Mutating a minibinder against an acyl-CoA dehydrogenase/oxidase domain protein

The target is an acyl-CoA dehydrogenase/oxidase N-terminal domain-containing protein from Pseudomonadota.

Target sequence: MALATPTATWFNDDHRLYADSVGRFFADHLVPNIERWNEEEIVERNFWHQAGAAGILGATIPQTHGGAGGGIAFDAITAYEQARCGDNGWGFGIQSIVIGYVQAYATEEQKTRWLPQLASGGKRSLH

Starting binder: MSADERFERKIERIVRFPESHKDEMKRILDELDSKGADSDELVERVGRHLKSSDDNPELGREASEARSELMEEVRRR

Here is the predicted structure of the unmutated complex.
């Protein structure tokens, strides 16, 4: 039997550690609130900020803009862990897509403005 | 190129946005920027665009397929 790990697997130790961390974060902060937040049709801002502080929102955002600088597989893992814990109400997918649009098409000035906010879970600037 | 590398590049291509939407998305981002929009307003506006756009059914299908493949790979590990 070959002892070599599968060649070039995209799922390495960093991905495994990330998936474990996200799974625990969702068990602690998302799962207890799934029913209530689905009924209210809103996820609390504090959860967004907690996700940001845990590095979940900015996994693919460069470190210069407040993210972790990881590849897109980390966002796919977050979506997988969200589905696995039983939630389909938190809008991570749209957040991830918006980050992708900004990184692909925004000017550097726009990236500097928006990517740190996206990584942190947003602001209350609508006063 | 290994099968795992092909899979990861497939995911990367699927979650990237079609070039045909580049100019429209840049226009939306510039509009939001000119208004002083924050990230909450950005997510809301782009989200509405994606939800109402006929151009997204194919992207959504490809992303759903890529997510399913990734979930199966994660399940095996």
């Amino acid at each position: 039997m070959a002892l070599a790990t599968p060649t070039a697997t995209w799922f390495n130790d960093d991905h495994r550690l990330y998936a474990d961390s996200v799974g625990r974060f969702f068990a602690d902060h998302l799962v207890p609130n799934i029913e209530r937040w689905n009924e209210e049709e809103i996820v609390e801002r504090n959860f967004w900020h907690q996700a940001g502080a845990a590095g979940i929102l900015g996994a693919t955002i460069p470190q210069t803009h407040g993210g972790a600088g990881g590849g897109i597989a980390f966002d796919a893992i977050t979506a997988y862990e969200q589905a696995r814990c039983g939630d389909n109400g938190w809008g991570f997918g749209i957040q991830s897509i918006v980050i992708g649009y900004v990184q692909a098409y925004a000017t550097e000035e726009q990236k500097t403005r928006w990517l740190p906010q996206l990584a942190s879970g947003g602001k209350r600037s609508l006063h | 190129m290994s099968a795992d590398e092909r899979f990861e590049r497939k995911i990367e291509r699927i979650v990237r946005f079609p070039e045909s939407h580049k100019d429209e998305m840049k226009r939306i981002l510039d509009e939001l920027d000119s208004k002083g929009a924050d990230s909450d307003e950005l997510v809301e506006r782009v989200g509405r665009h994606l939800k109402s756009s006929d151009d997204n059914p194919e992207l959504g299908r490809e992303a759903s397929e890529a997510r399913s493949e990734l979930m199966e790979e994660v399940r095996r590990r």

All structures here are computed, and each mutation's effect is inferred from a prediction rather than measured.

The first mutant changes the binder's F to I at position 17 and D to S at position 30. Predicted affinity holds steady, and neither mutation is kept. I17 still meets the target's Y101 and Y105 but not I97 or G100, and S30 lacks the hydrogen bond to target Q110. New contacts with target A73 and Y80 may compensate.

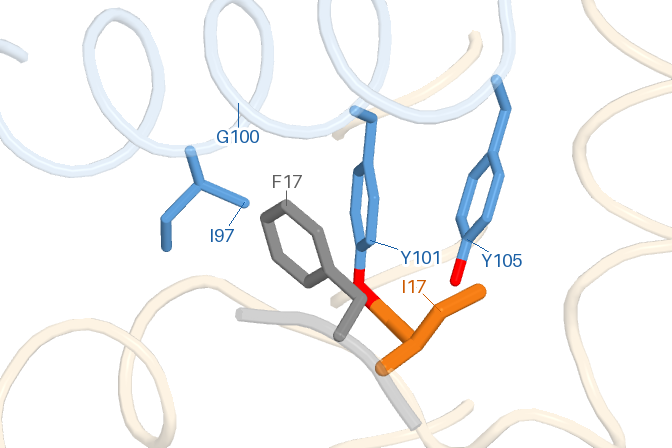
F to I at position 17 beside target I97, G100, Y101 and Y105, with the old side chain gray, the new one orange and target residues blue. The close-ups each come from a single predicted structure, whose polar contacts are dashed; the text counts only contacts that most of the models share.

Changing D to I at position 40 and R to P at position 75 strengthens predicted binding, making this the best design so far. I40 replaces a salt bridge to target R45 with nonpolar contact, and P75 rests against target F11. The binder also repositions, its R67 gaining a hydrogen bond to target S96. Either mutation could be responsible.

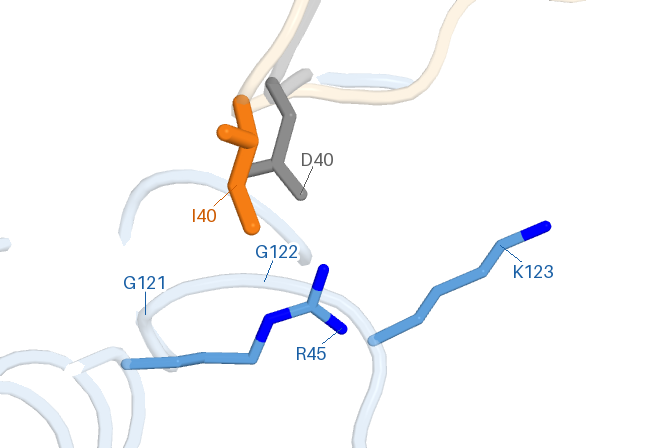
D to I at position 40, near target R45 and K123.

With both carried forward, A to V at position 37 and M to L at position 71 bring a predicted loss. The loop backbone at 37 keeps its hydrogen bond to target W114 but loses that to R113, perhaps because branched valine suits the turn poorly. L71 trades target A76 for Y80.

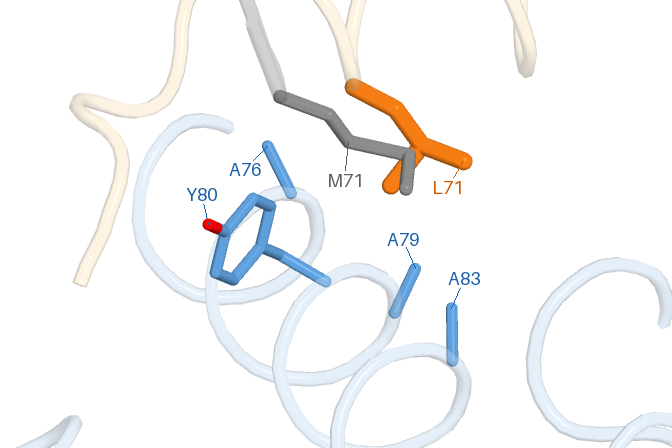
M to L at position 71, near target A76, A79 and Y80.

A mutant with F to Y at position 7, V to L at position 74 and R to G at position 76 is less likely to bind, by the model. Y7 and L74 keep their predecessors' partners, while binder E73 loses target W10. These modest differences do not clearly explain the result.

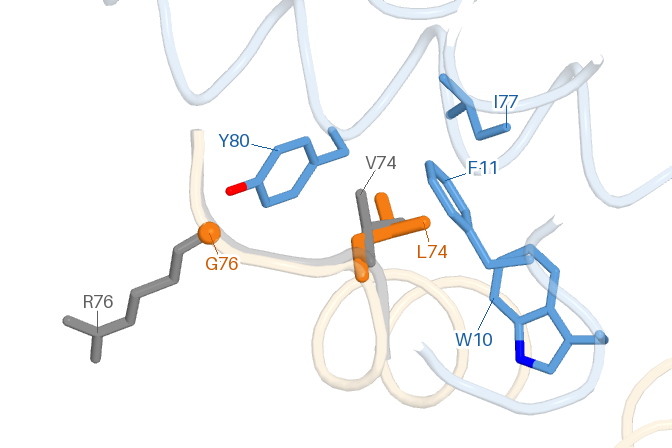
V to L at position 74 and R to G at position 76, near target W10, F11 and Y80.

Predicted affinity falls with I to S at position 40 and M to Y at position 71. Serine hydrogen-bonds to target R45 but offers little nonpolar surface, and the bulkier Y71 exchanges target A76 for Y80.

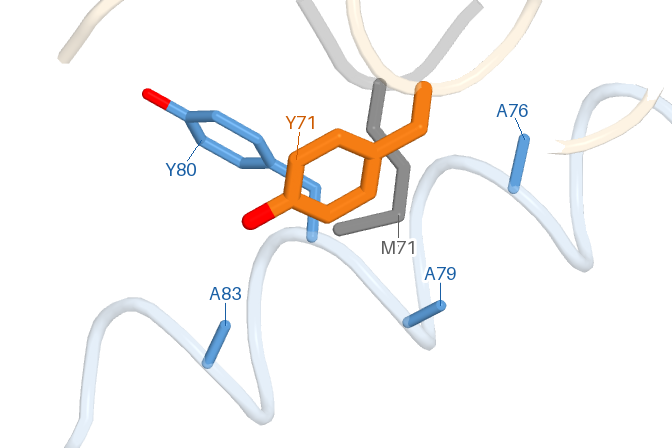
M to Y at position 71, near target A76, A79 and Y80.

K to I at position 22 and L to M at position 50 weaken predicted binding. I22 still touches target Y105, and M50 moves from target Y101 to I94 and I97. Binder P18 and M25 both lose Y105, which may outweigh the new contacts.

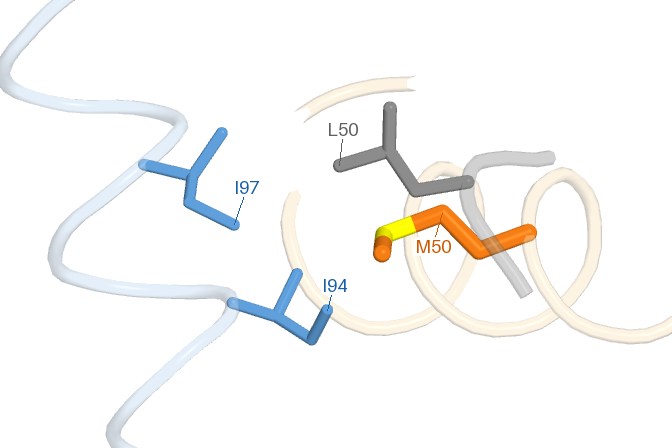
L to M at position 50 near target I94 and I97, with the old binder overlaid on the new pose.

S to L at position 39 and R to T at position 67 give a predicted loss. L39 reaches target W48 and G121 but forfeits a backbone hydrogen bond to Q117, while the short T67 loses target S96. The binder moves, and its F17 gives up target G100, Y101 and A104.

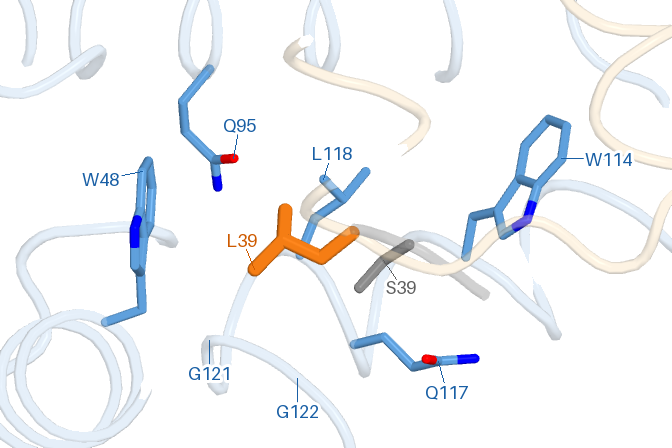
S to L at position 39, near target W48, Q117, L118 and G121.

F to I at position 17, now paired with D to N at position 30, lowers predicted affinity. N30 preserves the hydrogen bond to target Q110, whereas I17 loses target G100, A104 and a backbone hydrogen bond to Y105. Isoleucine may cover too little here, although it was tolerated in the starting design, and the lost charge at 30 could also matter.

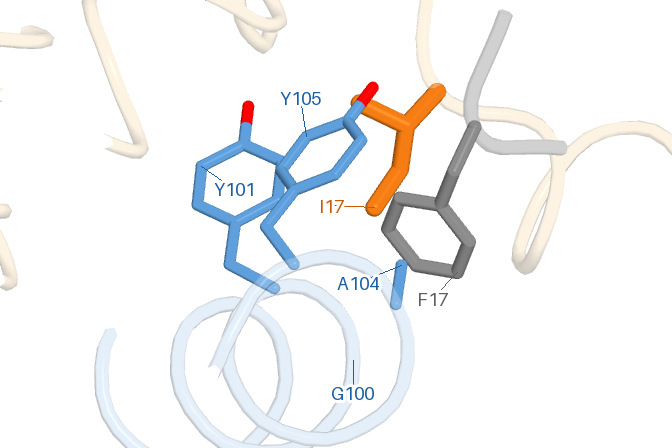
F to I at position 17, near target G100, Y101, A104 and Y105.

With F to L at position 7, A to S at position 37 and V to L at position 46, predicted binding is much weaker. L7 touches target W10 but no longer A73, and the backbone at 37 again loses target R113. L46 stays against target V98. Losses at two separate patches may add up.

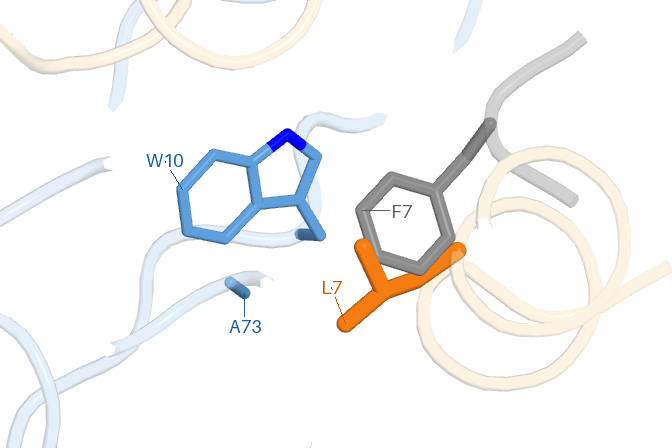
F to L at position 7, near target W10 and A73.

L to Y at position 42 and R to L at position 67 make binding less likely, by the model. Y42 keeps target V98 and W114 but loses V102, suggesting that a large polar ring fits this greasy patch poorly. L67 swaps the hydrogen bond to target S96 for contact with D75, A76 and A79.

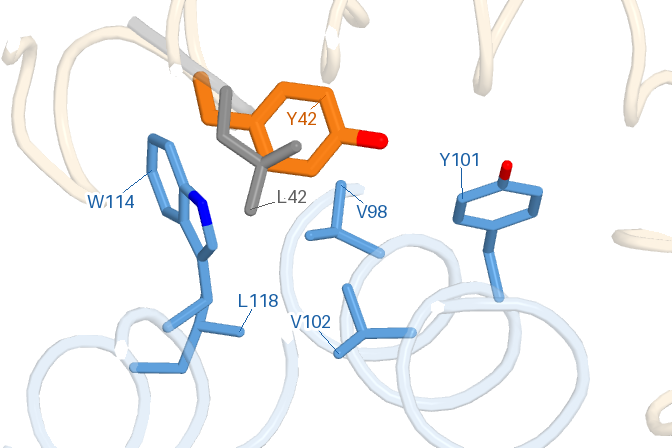
L to Y at position 42, near target V98, V102 and W114.

V to A at position 15 and D to E at position 38 leave predicted affinity essentially unchanged, so neither is retained. Position 15 stays clear of the target. The longer E38 gains a hydrogen bond to target Q117 and a salt bridge with K123, but binder L70, M71 and E73 each lose a contact, possibly cancelling any benefit.

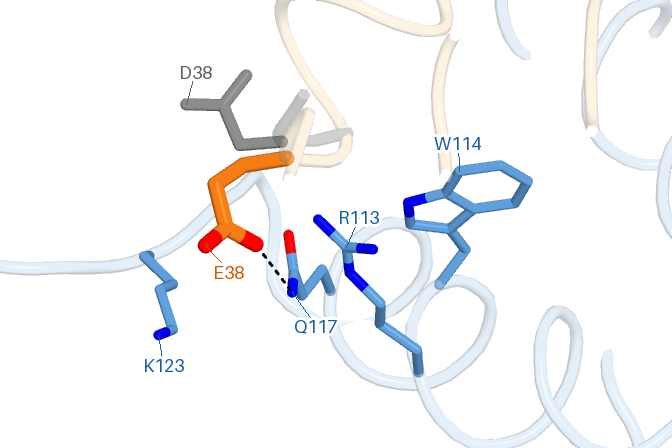
D to E at position 38, near target Q117 and K123.

A predicted loss follows G to D at position 36, A to N at position 63 and R to Q at position 67. D36 lacks the backbone hydrogen bond to target R113, perhaps because that needs glycine's flexibility. N63 reaches target I97, and Q67 meets target G93 instead of bonding to S96.

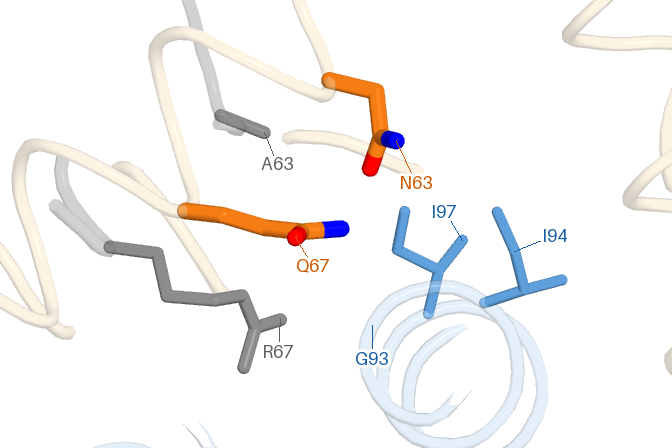
R to Q at position 67 and A to N at position 63 near target G93 and I97, with the old binder overlaid on the new pose.

I to T at position 11, D to G at position 33 and L to V at position 70 reduce predicted affinity. T11 still meets target I72, but G33 has no side chain to bridge to target R113 or lean on Q110 and W114. The shorter V70 loses target W10 and only grazes A76.

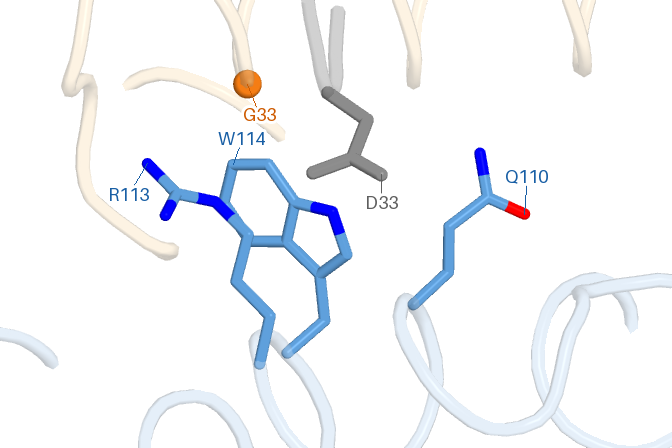
D to G at position 33, near target Q110, R113 and W114.

For M to R at position 71 and V to H at position 74, predicted affinity falls sharply. Neither new residue holds onto the target, and the binder is displaced. The old pair covered target W10, F11, A76, I77, A79 and Y80, a hydrophobic surface that probably cannot repay the cost of stripping water from charged or polar groups.

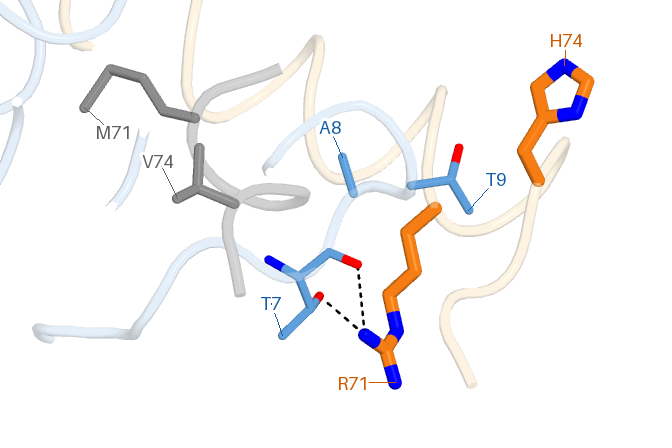
V to H at position 74 and M to R at position 71 near target T7, A8 and T9, with the old binder overlaid on the new pose.

Predicted binding is weaker with G to A at position 36, K to R at position 51 and M to H at position 71. A36 loses the backbone hydrogen bond to target R113, and R51 leaves target I94. H71, like leucine and tyrosine before it, touches target Y80 instead of A76.

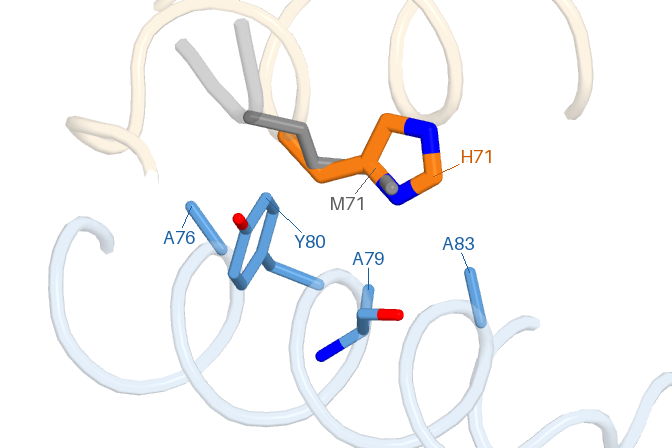
M to H at position 71, near target A76, A79 and Y80.

F to Q at position 7 with D to E at position 38 produces a large predicted loss. E38 again reaches target Q117 and K123, while Q7 keeps target W10 but loses A73. Since E38 was tolerated in an earlier mutant, removing the aromatic ring is the likelier cause.

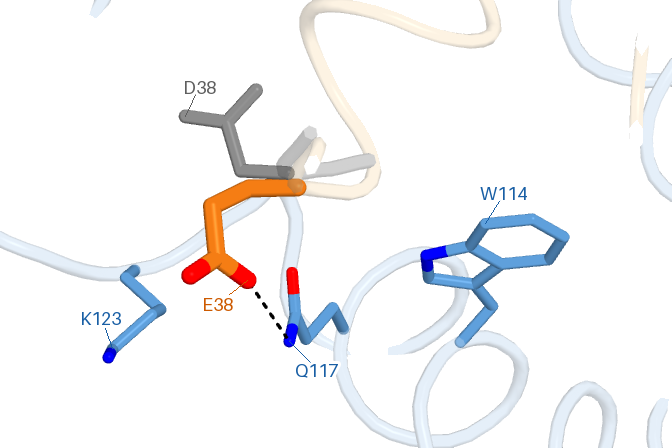
D to E at position 38, near target Q117 and K123.

I to V at position 11, P to L at position 18 and V to L at position 74 raise predicted affinity, and all three are carried forward. V11 keeps target I72. L18 takes over target G100 and Y101 from binder F17, with a backbone hydrogen bond to Y101, and L74 adds target A76. L74 also appeared in an earlier predicted loss, so it cannot simply be given the credit.

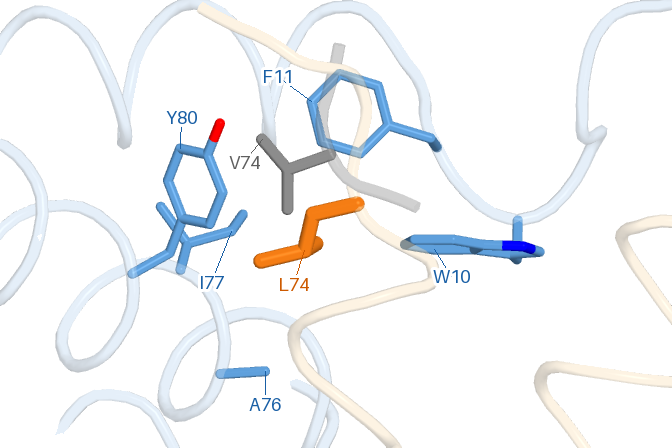
V to L at position 74, among target W10, F11, A76, I77 and Y80.

Against the best design so far, D to E at position 33, L to V at position 50 and P to I at position 75 make binding far less likely, by the model. E33 loses the salt bridge with target R113 and sits near the like-charged E109. V50 meets target I94, and I75 trades target F11 for Y80. Charge repulsion and the loss of proline's rigidity are both plausible causes.

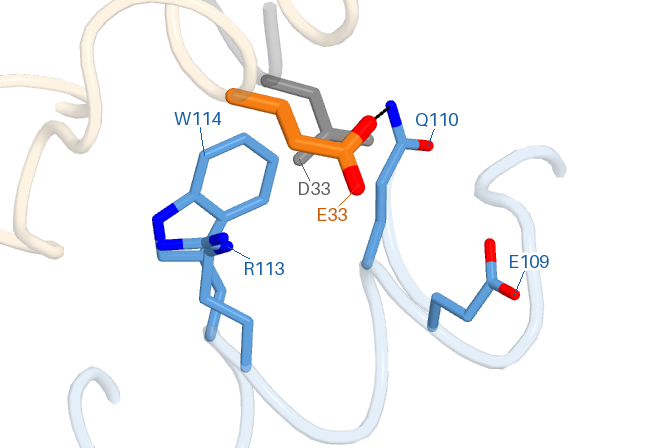
D to E at position 33, near target E109, Q110, R113 and W114.

The best design overall has V11, L18, I40, L74 and P75, and its predicted binding is much stronger than the starting binder's.

Final binder: MSADERFERKVERIVRFLESHKDEMKRILDELDSKGADSIELVERVGRHLKSSDDNPELGREASEARSELMEELPRR

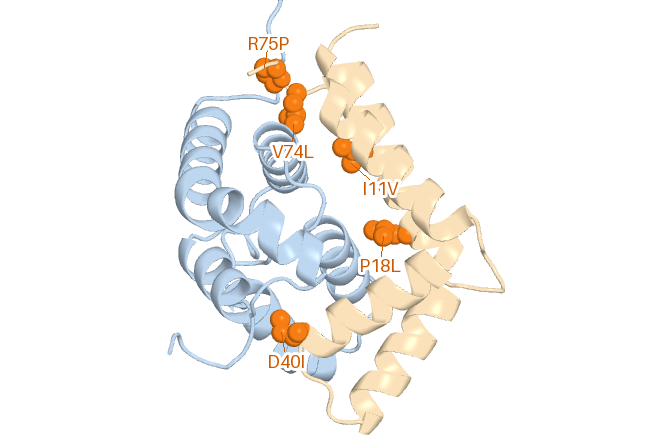
The final complex, with the target pale blue, the binder pale orange and side chains that differ from the start as orange spheres.

The predictions favor hydrophobic coverage of two target surfaces, though mutations always came in groups, so single-position preferences remain inferences. Around target W10, F11 and A73 to Y80, they favor binder F7, L70, M71, an aliphatic residue at 74 and P75. Along target V98, Y101, V102 and W114, the final binder supplies L18, M25, L29, L32, L42, V43 and V46, with I40 against target R45 nearby.

For polar contacts, the predictions favor the short acid D33 beside target R113, and a small-residue loop of G36, A37 and S39 whose backbone bonds to target R113, W114 and Q117. They disfavor removing the ring at binder position 7, placing polar or charged groups at 71 and 74, enlarging those loop residues, and extending an acid toward target E109. Every mutant replacing binder R67 also has weaker predicted binding, although that residue's partner changes in the final design.